The target is the toxin CcdB from Pseudomonadota.

Target sequence: MRCNAPRANGRPSLRRTAPSPTSSPHLLTDQFDVYANVGQNKNIPYVVVVQSKIFDAAPRRVVIPLVRKSTQSPTPSRVTPELTVAGHSVILQPLETTSVPLAVLNKPAGTLKDQGQLIIDALEELFTRSFG

Starting minibinder: SELVRDFKRKLEAVMKINGITSPEDKEEFIRIFAEVVKEYDPNDLVGFYNELWEKMSKRFGEKVMAHLNLLLNRFSEEELKRILSELKREYSQ

A model of the two together, with the target as the first chain:
Amino acid sequence: MRCNAPRANGRPSLRRTAPSPTSSPHLLTDQFDVYANVGQNKNIPYVVVVQSKIFDAAPRRVVIPLVRKSTQSPTPSRVTPELTVAGHSVILQPLETTSVPLAVLNKPAGTLKDQGQLIIDALEELFTRSFG
Amino acid sequence: SELVRDFKRKLEAVMKINGITSPEDKEEFIRIFAEVVKEYDPNDLVGFYNELWEKMSKRFGEKVMAHLNLLLNRFSEEELKRILSELKREYSQ
């Protein structure tokens, strides 16, 4: 069975003014990019993309919800760290990880790349700690 | 190898996170995972992922596969290829 890649050179242009890489940018996300959550749960204002570029050809993106920090929110922990998005405090919820079609990610809200180590540490903690 | 042991520990964590804890459910999860790994083509890692997505989502739902994707993201492309090649050999015995 095969693969995607042999057909990836969809360059209709015969001239080499360079097939523009911008022909696909609205179909791509980078790891740790943040999007406004389009769902109805106002306690989840954002999601963060955690899918690596290896799987960019896939039609979906794996995201982790970012819940609004409030006096009613869960206490942060190593697995559920507090992060900052656009000046707002949010809490990462890795147990609620889900996937969405790429087209749903249409309201960019910044990036958590500069806080990426907190996310990486949370995921490592998730998989090495005892959920058992 | 150490890399494969780490992968297997994380695979167990994915099952526990998703409530796949009975012997019957664990056996089914591993059977599906092994089925996809046995057909792994090192030149088509995305094809492996898409097939895994299809089969795991069908049996266990998309949340399980979302957590499996998180697991896969913990490894580089080269590490994943080594893991999957070793597991393919192991599962094909």

Every structure and binding outcome here is a computer prediction, not a measurement.

## Candidate 1: Lys10Ala/Lys63Ser

The binder's Lys10 forms a salt bridge with the target's Glu124 and rests against its Phe127. Lys63 pairs with target Glu96 and hydrogen-bonds to the Leu95 backbone. The predicted verdict on Lys10Ala/Lys63Ser: an impaired binder.

Ala10 still reaches Phe127, but Ser63 loses touch and both salt bridges disappear. The lost charge pairing probably matters, though we can't say which mutation costs more.

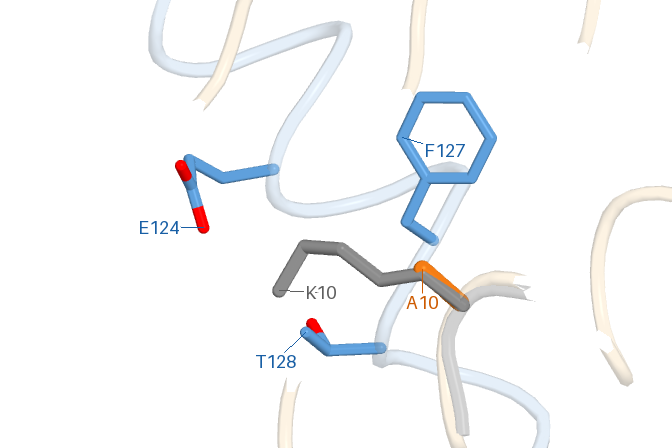
Lys10Ala near target Glu124, Phe127 and Thr128, with the old side chain gray, the new one orange and target residues blue. These views use one predicted model apiece and draw its polar contacts as dashes; the text counts only contacts that most of the models share.

## Candidate 2: Asp44Gly

Asp44 sits in a binder loop and makes no lasting contact with the target. There is reason to expect that Asp44Gly makes binding much weaker.

The model can no longer place the binder reliably, which the contacts don't explain. An aspartate just before a helix often caps it, so glycine may loosen the start of the third helix.

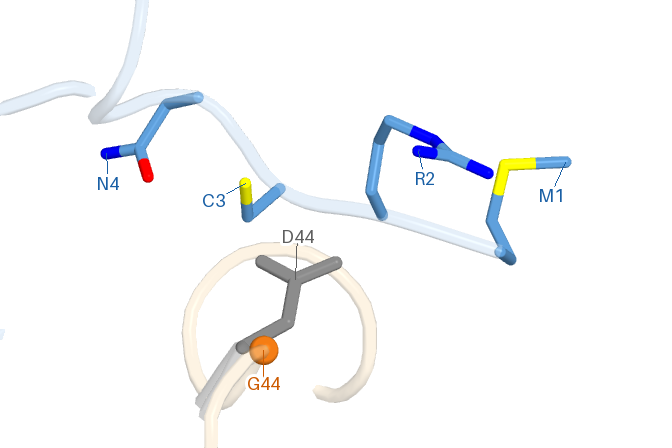
Asp44Gly overlaid on the parent's pose, with target Met1, Arg2, Cys3 and Asn4.

## Candidate 3: Asp41Glu

Asp41, another binder loop residue, also has no regular partner on the target. By the model's reckoning, the Asp41Glu variant is a stronger binder than the parent sequence.

Glu41 makes no contact either. Elsewhere, the binder's Arg74 settles against target Glu124, and its Asp6 no longer sits close to that like charge. Any benefit seems indirect. This variant becomes the parent sequence.

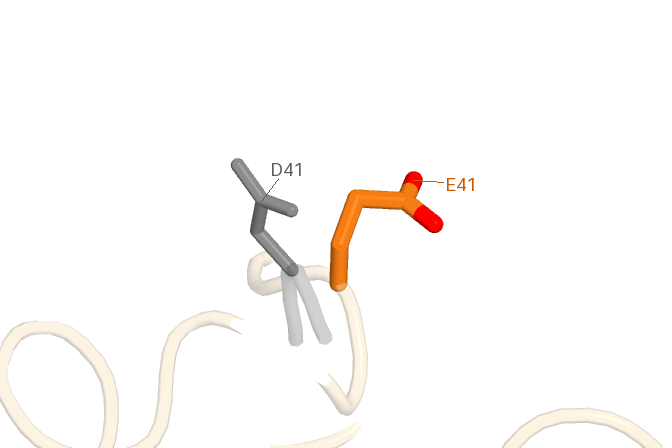
Asp41Glu, with the old binder overlaid on the new pose and no target residue near enough to draw.

## Candidate 4: Tyr49Phe

Tyr49, on the binder's third helix, lies against target Phe55. Tyr49Phe, which removes only the hydroxyl, is predicted to give a looser binder than the parent sequence.

Phe49 keeps Phe55 and adds target Ala58, but the binder's Trp53 loses target Val62 and nearby hydrogen bonds rearrange. The hydroxyl may help hold this cluster in position.

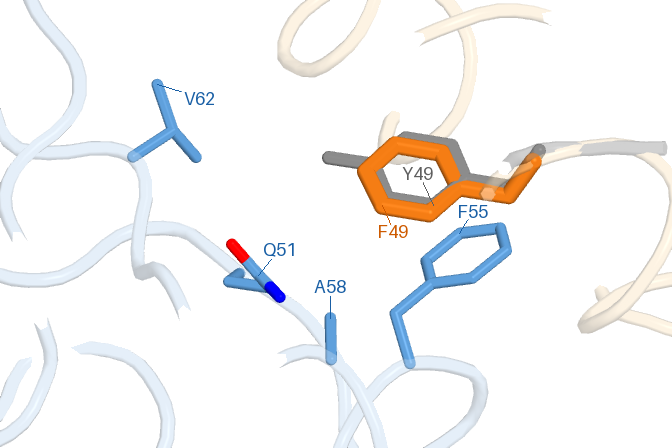
Tyr49Phe with target Gln51, Phe55, Ala58 and Val62.

## Candidate 5: Ala66Ser

Ala66, on the binder's fourth helix, nestles against target Thr97 and Thr98. According to the prediction, Ala66Ser makes the binder far worse at holding the target.

No dependable bound arrangement emerges. This may be a snug, nonpolar spot, where an added hydroxyl gives up water without finding a partner.

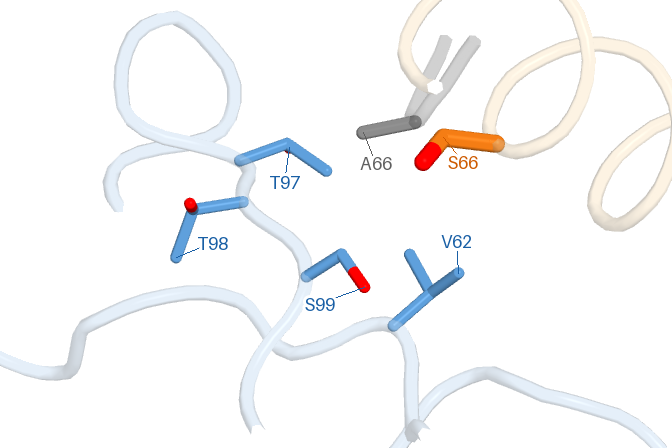
Ala66Ser with target Val62, Thr97, Thr98 and Ser99.

## Candidate 6: Glu62Phe

In the parent sequence, the binder's Glu62 only grazes target Arg60 and Ser99. For Glu62Phe, the computed verdict is an impaired binder.

The ring finds no lasting contact, and the binder's Asp6 is back near target Glu124. Glu62 formed a salt bridge with Arg60 in the starting design, so even a loosely placed negative charge may be useful here.

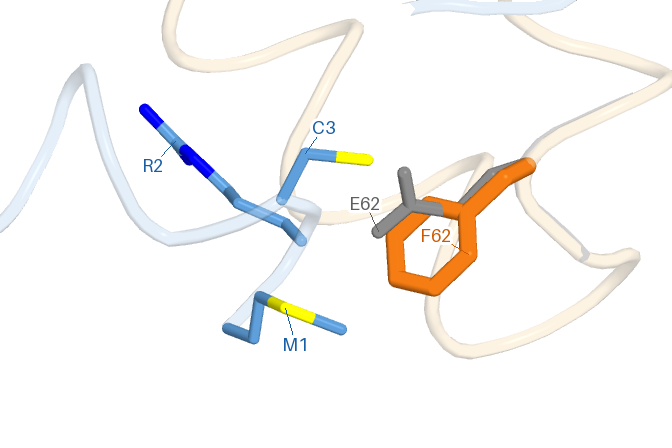
Glu62Phe, old binder overlaid on the new pose, with target Met1, Arg2 and Cys3.

## Candidate 7: Trp53Tyr

The binder's Trp53 presses against target Val62 and Ser99. We can expect Trp53Tyr to weaken binding.

Tyr53 leans on target Arg60 and hydrogen-bonds to both it and Ser99, but leaves Val62. The new polar bonds apparently don't repay the loss of tryptophan's broad nonpolar face.

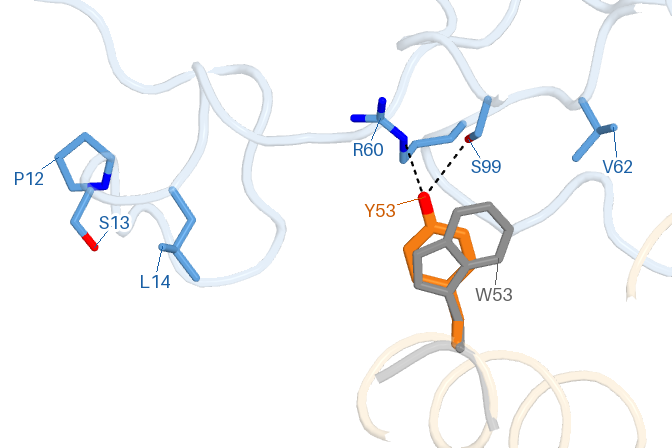
Trp53Tyr with target Pro12, Ser13, Leu14, Arg60, Val62 and Ser99.

## Candidate 8: Leu45Phe/Asn50Tyr

On the binder's third helix, Leu45 touches target Ile54, while Asn50 has no regular partner. The model rates Leu45Phe/Asn50Tyr a much weaker binder than the parent sequence.

Phe45 keeps Ile54, and Tyr50 reaches target Pro59 and hydrogen-bonds to the Ala57 backbone. However, the binder's Trp53 again loses target Val62. One or both new rings may nudge the helix out of place.

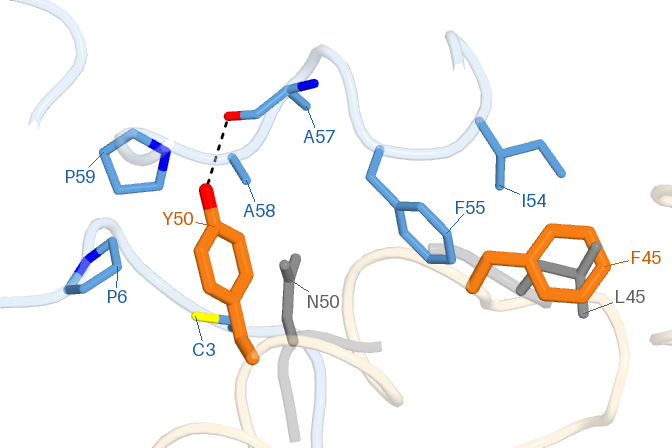
Leu45Phe/Asn50Tyr with target Cys3, Pro6, Ile54, Phe55, Ala57, Ala58 and Pro59.

## Candidate 9: Glu77Ala

Glu77, on the binder's fifth helix, lies against target Ile54. Glu77Ala likely makes for a far looser binder in the model.

The complex has no convincing predicted arrangement. Glutamate's carbon stem may help cover Ile54, though that one contact hardly explains so large an effect.

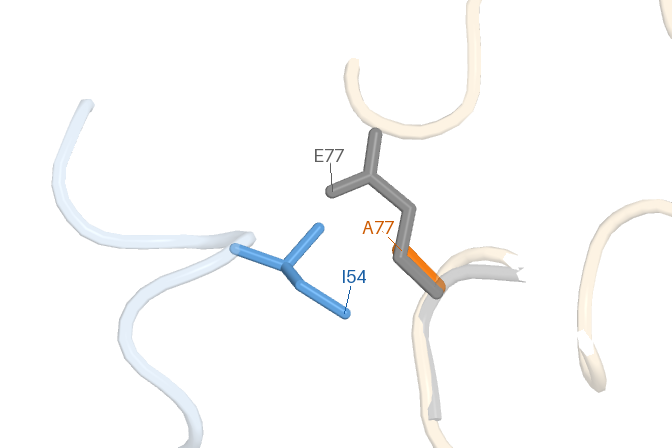
Glu77Ala overlaid on the parent's pose, with target Ile54.

## Candidate 10: Leu72Ile/Asn73Ser

The binder's Leu72 contacts target Phe55. Its neighbor Asn73 sits against target Gln51 and Ser52 and hydrogen-bonds to the backbone of Val50 and Ser52. The prediction is that Leu72Ile/Asn73Ser makes the binder better at holding the target.

Ile72 keeps Phe55, while Ser73 retains everything but the Val50 bond. The binder's Asn69 now also rests on Gln51. A smaller polar residue may let the helix seat more comfortably, but either mutation could be responsible. Both join the parent sequence.

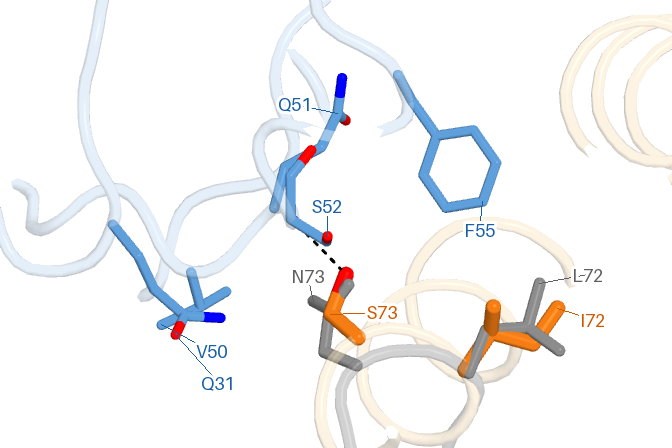
Leu72Ile/Asn73Ser with target Gln31, Val50, Gln51, Ser52 and Phe55.

## Candidate 11: Asn50Leu/Phe75Tyr

Neither Asn50 nor the loop residue Phe75 of the binder engages the target consistently. The predicted verdict on Asn50Leu/Phe75Tyr: a severely impaired binder.

Leu50 meets target Ala58 and Tyr75 just brushes Ile54, while the binder's Ala66 loses target Val62. These changes don't clearly account for the drop. The hydroxyl at 75 might disturb the binder's own packing.

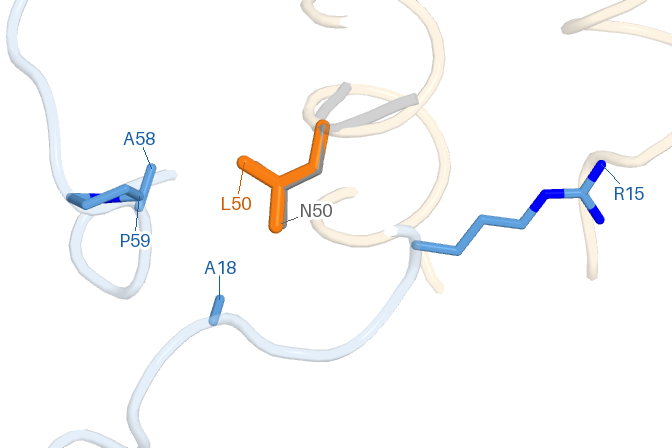
Asn50Leu, old binder overlaid on the new pose, with target Arg15, Ala18, Ala58 and Pro59.

## Candidate 12: Tyr49Phe/Ala66Val

The binder's Tyr49 touches target Phe55, and Ala66 now fits against target Val62, Thr97 and Thr98. Tyr49Phe/Ala66Val is expected to make binding much weaker.

Phe49 keeps its contact. Val66 trades Val62 for Ser99, and the binder's Trp53 loses both. Tyr49Phe was already unfavorable alone, but with serine also faring badly at 66, that site may have little room beyond a methyl group.

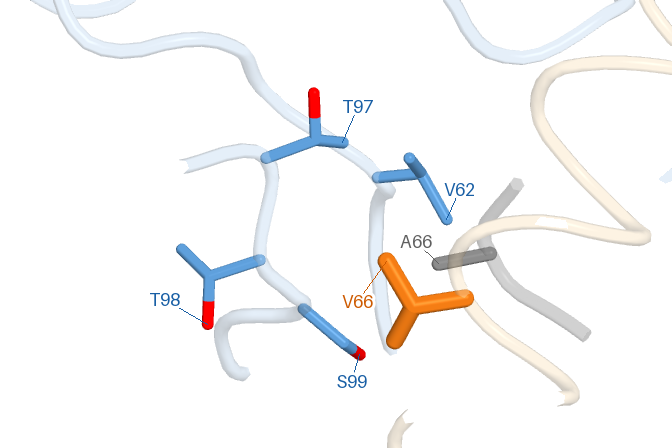
Ala66Val with target Val62, Thr97, Thr98 and Ser99.

## Candidate 13: Val14Trp/Asn50Glu/Glu51Leu

Val14, on the binder's first helix, touches target Phe127, while Asn50 and Glu51 have no regular partners. By the model's reckoning, Val14Trp/Asn50Glu/Glu51Leu binds far more weakly than the parent sequence.

The binder's placement becomes uncertain. Tryptophan could crowd the space around Phe127, but three simultaneous mutations leave the cause open.

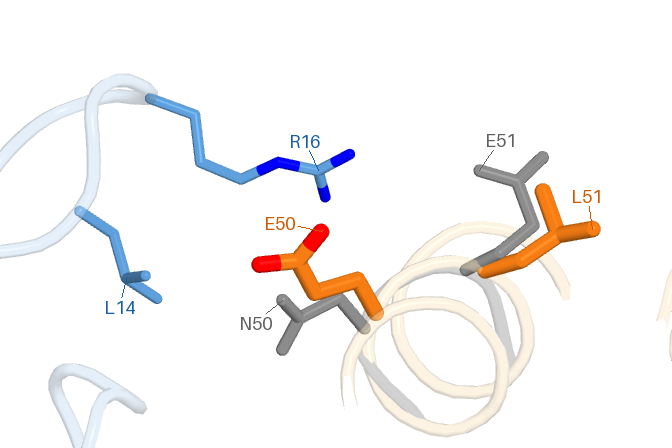
Asn50Glu/Glu51Leu overlaid on the parent's pose, with target Leu14 and Arg16.

## Candidate 14: Asn50Leu/His67Phe/Asn69Ala

The binder's Asn50 is still unpaired. His67 rests on target Thr97 and hydrogen-bonds to the Pro94 backbone, while Asn69 contacts target Val62 and hydrogen-bonds to Gln51. Asn50Leu/His67Phe/Asn69Ala is predicted to give a tighter binder than the parent sequence.

Leu50 covers target Ala58, Phe67 lies across Leu95 and Thr97, and Ala69 only skims Val62. The binder's Tyr49 takes over the hydrogen bond to Gln51. Added nonpolar contact with that bond replaced could explain the gain, though no mutation is isolated. Leu50 also appeared in candidate 11, so it guarantees nothing. All three are carried forward.

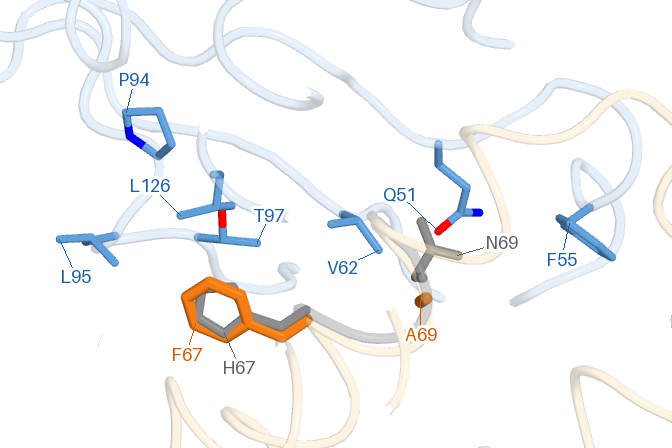
His67Phe/Asn69Ala with target Gln51, Phe55, Val62, Pro94, Leu95, Thr97 and Leu126.

## Candidate 15: Leu70Ala

The binder's Leu70 sits among target Val50, Thr97, Leu123 and Phe127. According to the prediction, Leu70Ala leaves the binder much worse at holding the target.

Ala70 has no lasting contact, and the binder docks differently. Leucine probably anchors the fourth helix in a hydrophobic pocket that alanine is too short to fill.

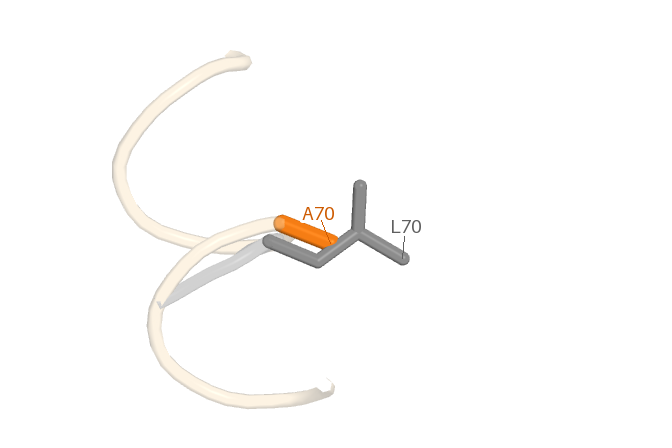
Leu70Ala, with the old binder overlaid on the new pose and no target residue near enough to draw.

## Candidate 16: Phe67Leu/Leu70Met/Arg74His

The binder's Phe67 covers target Leu95 and Thr97, and Leu70 occupies its pocket. Arg74 touches target Leu123 and hydrogen-bonds to Gln31. The computed verdict on Phe67Leu/Leu70Met/Arg74His: a roughly equivalent binder.

Leu67 keeps only Thr97, while Met70 retains the pocket contacts and adds target Ile64. His74 meets target Ile120, Leu123 and Phe127 and hydrogen-bonds to Glu124. Preserving nonpolar bulk at 67 and 70 seems sufficient here, though gains and losses could be canceling. The parent sequence stays.

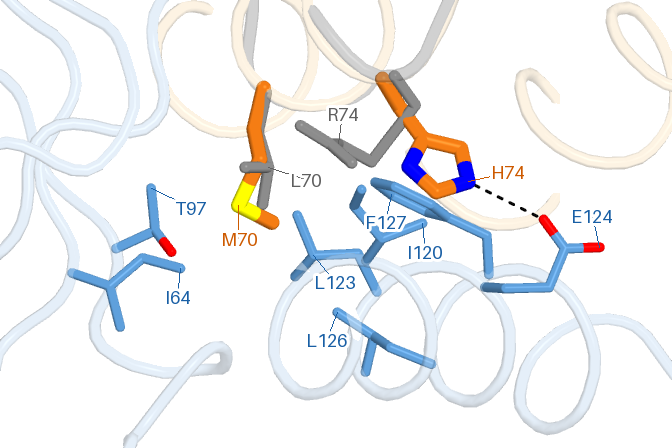
Leu70Met/Arg74His, old binder overlaid on the new pose, with target Ile64, Thr97, Ile120, Leu123, Glu124, Leu126 and Phe127.

## Candidate 17: Val46Ile

The binder's Val46 makes only glancing contact with target Ile54, Phe55 and Ala57. There is reason to expect that Val46Ile weakens binding sharply.

The model finds no trustworthy docking. One extra carbon may crowd this target loop, but such light contacts offer little explanation.

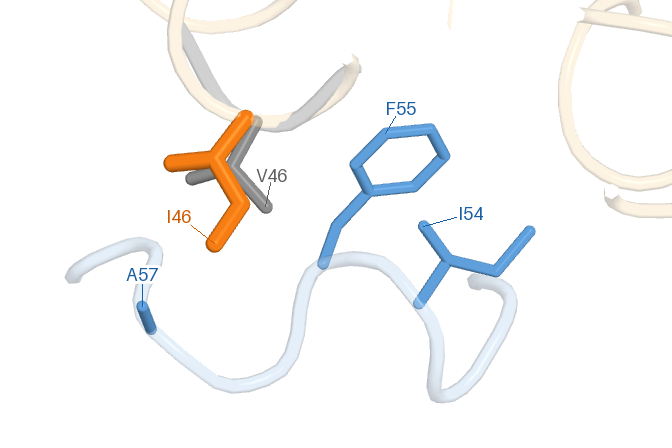
Val46Ile overlaid on the parent's pose, with target Ile54, Phe55 and Ala57.

## Candidate 18: Arg74His

Here the binder's Arg74, with its contacts to target Gln31 and Leu123, is changed alone. The model rates Arg74His about as good a binder as the parent sequence.

His74 again lies against target Ile120, Leu123 and Phe127, and swaps the Gln31 hydrogen bond for one to Glu124. Either side chain apparently supplies both packing and a polar partner. The parent sequence is kept.

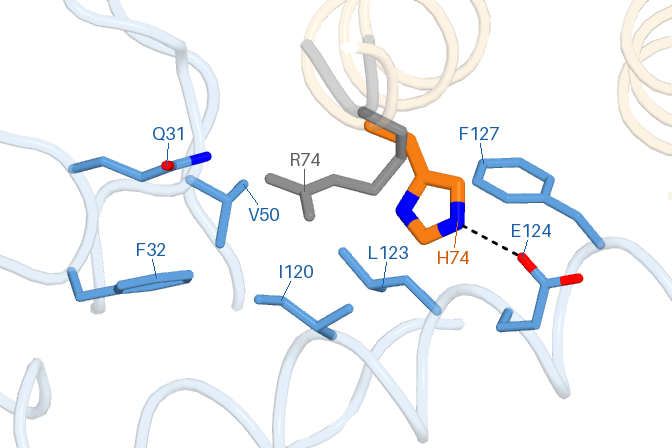
Arg74His with target Gln31, Phe32, Val50, Ile120, Leu123, Glu124 and Phe127.

## Candidate 19: Lys10Gln/Phe67Asn

The binder's Lys10 pairs with target Glu124 and touches Phe127, while Phe67 lies on target Leu95 and Thr97. Lys10Gln/Phe67Asn is predicted to give a far looser binder.

No reliable complex emerges. Glutamine can't form the salt bridge, and asparagine offers little nonpolar surface. Either loss, or both, could be the cause.

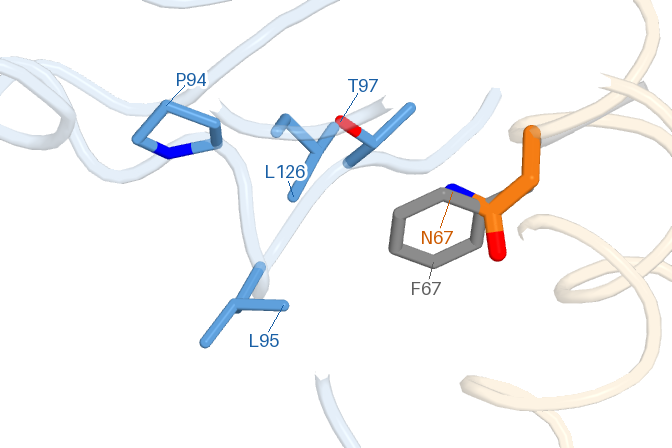
Phe67Asn overlaid on the parent's pose, with target Pro94, Leu95, Thr97 and Leu126.

## What this target wants

The best design is candidate 14, which carries Asp41Glu/Asn50Leu/His67Phe/Asn69Ala/Leu72Ile/Asn73Ser. It has a confidently modelled interface and is predicted to bind far better than the start.

Final sequence: SELVRDFKRKLEAVMKINGITSPEDKEEFIRIFAEVVKEYEPNDLVGFYLELWEKMSKRFGEKVMAFLALLISRFSEEELKRILSELKREYSQ

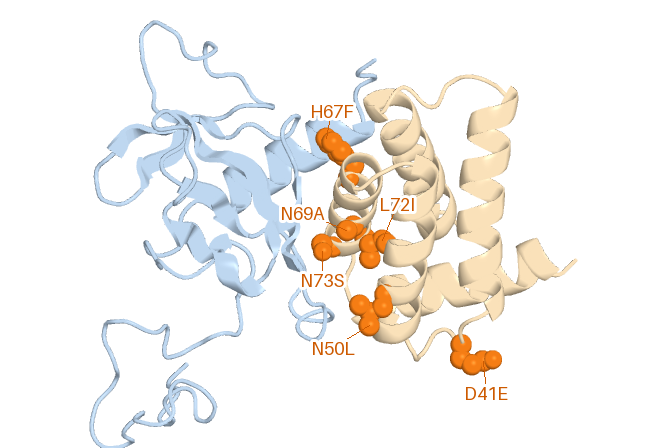
The final complex, with the target pale blue, the binder pale orange and the mutated side chains as orange spheres.

The predictions favor a largely hydrophobic fourth helix on the binder. Position 70 needs a long nonpolar side chain, leucine or perhaps methionine, for the target's pocket around Val50, Leu123 and Phe127. Position 67 suits phenylalanine or leucine beside target Thr97, and 66 does best as alanine. Ile72 against target Phe55, Ser73 at the Ser52 backbone and Ala69 are favored in their tested combinations. Position 74 accepts arginine or histidine.

On the third helix, they favor Tyr49 by target Gln51 and Phe55, Trp53 over target Val62, and Val46 at its present size. Around the edges, they favor keeping the binder's Lys10 opposite target Glu124, Glu62 near Arg60 and Glu77 against Ile54, along with Glu41 and Asp44 away from the interface.

The changes to avoid are emptying the pocket at binder position 70, enlarging 46 or 66, stripping those charges, and trading Trp53's broad face for extra hydrogen bonds.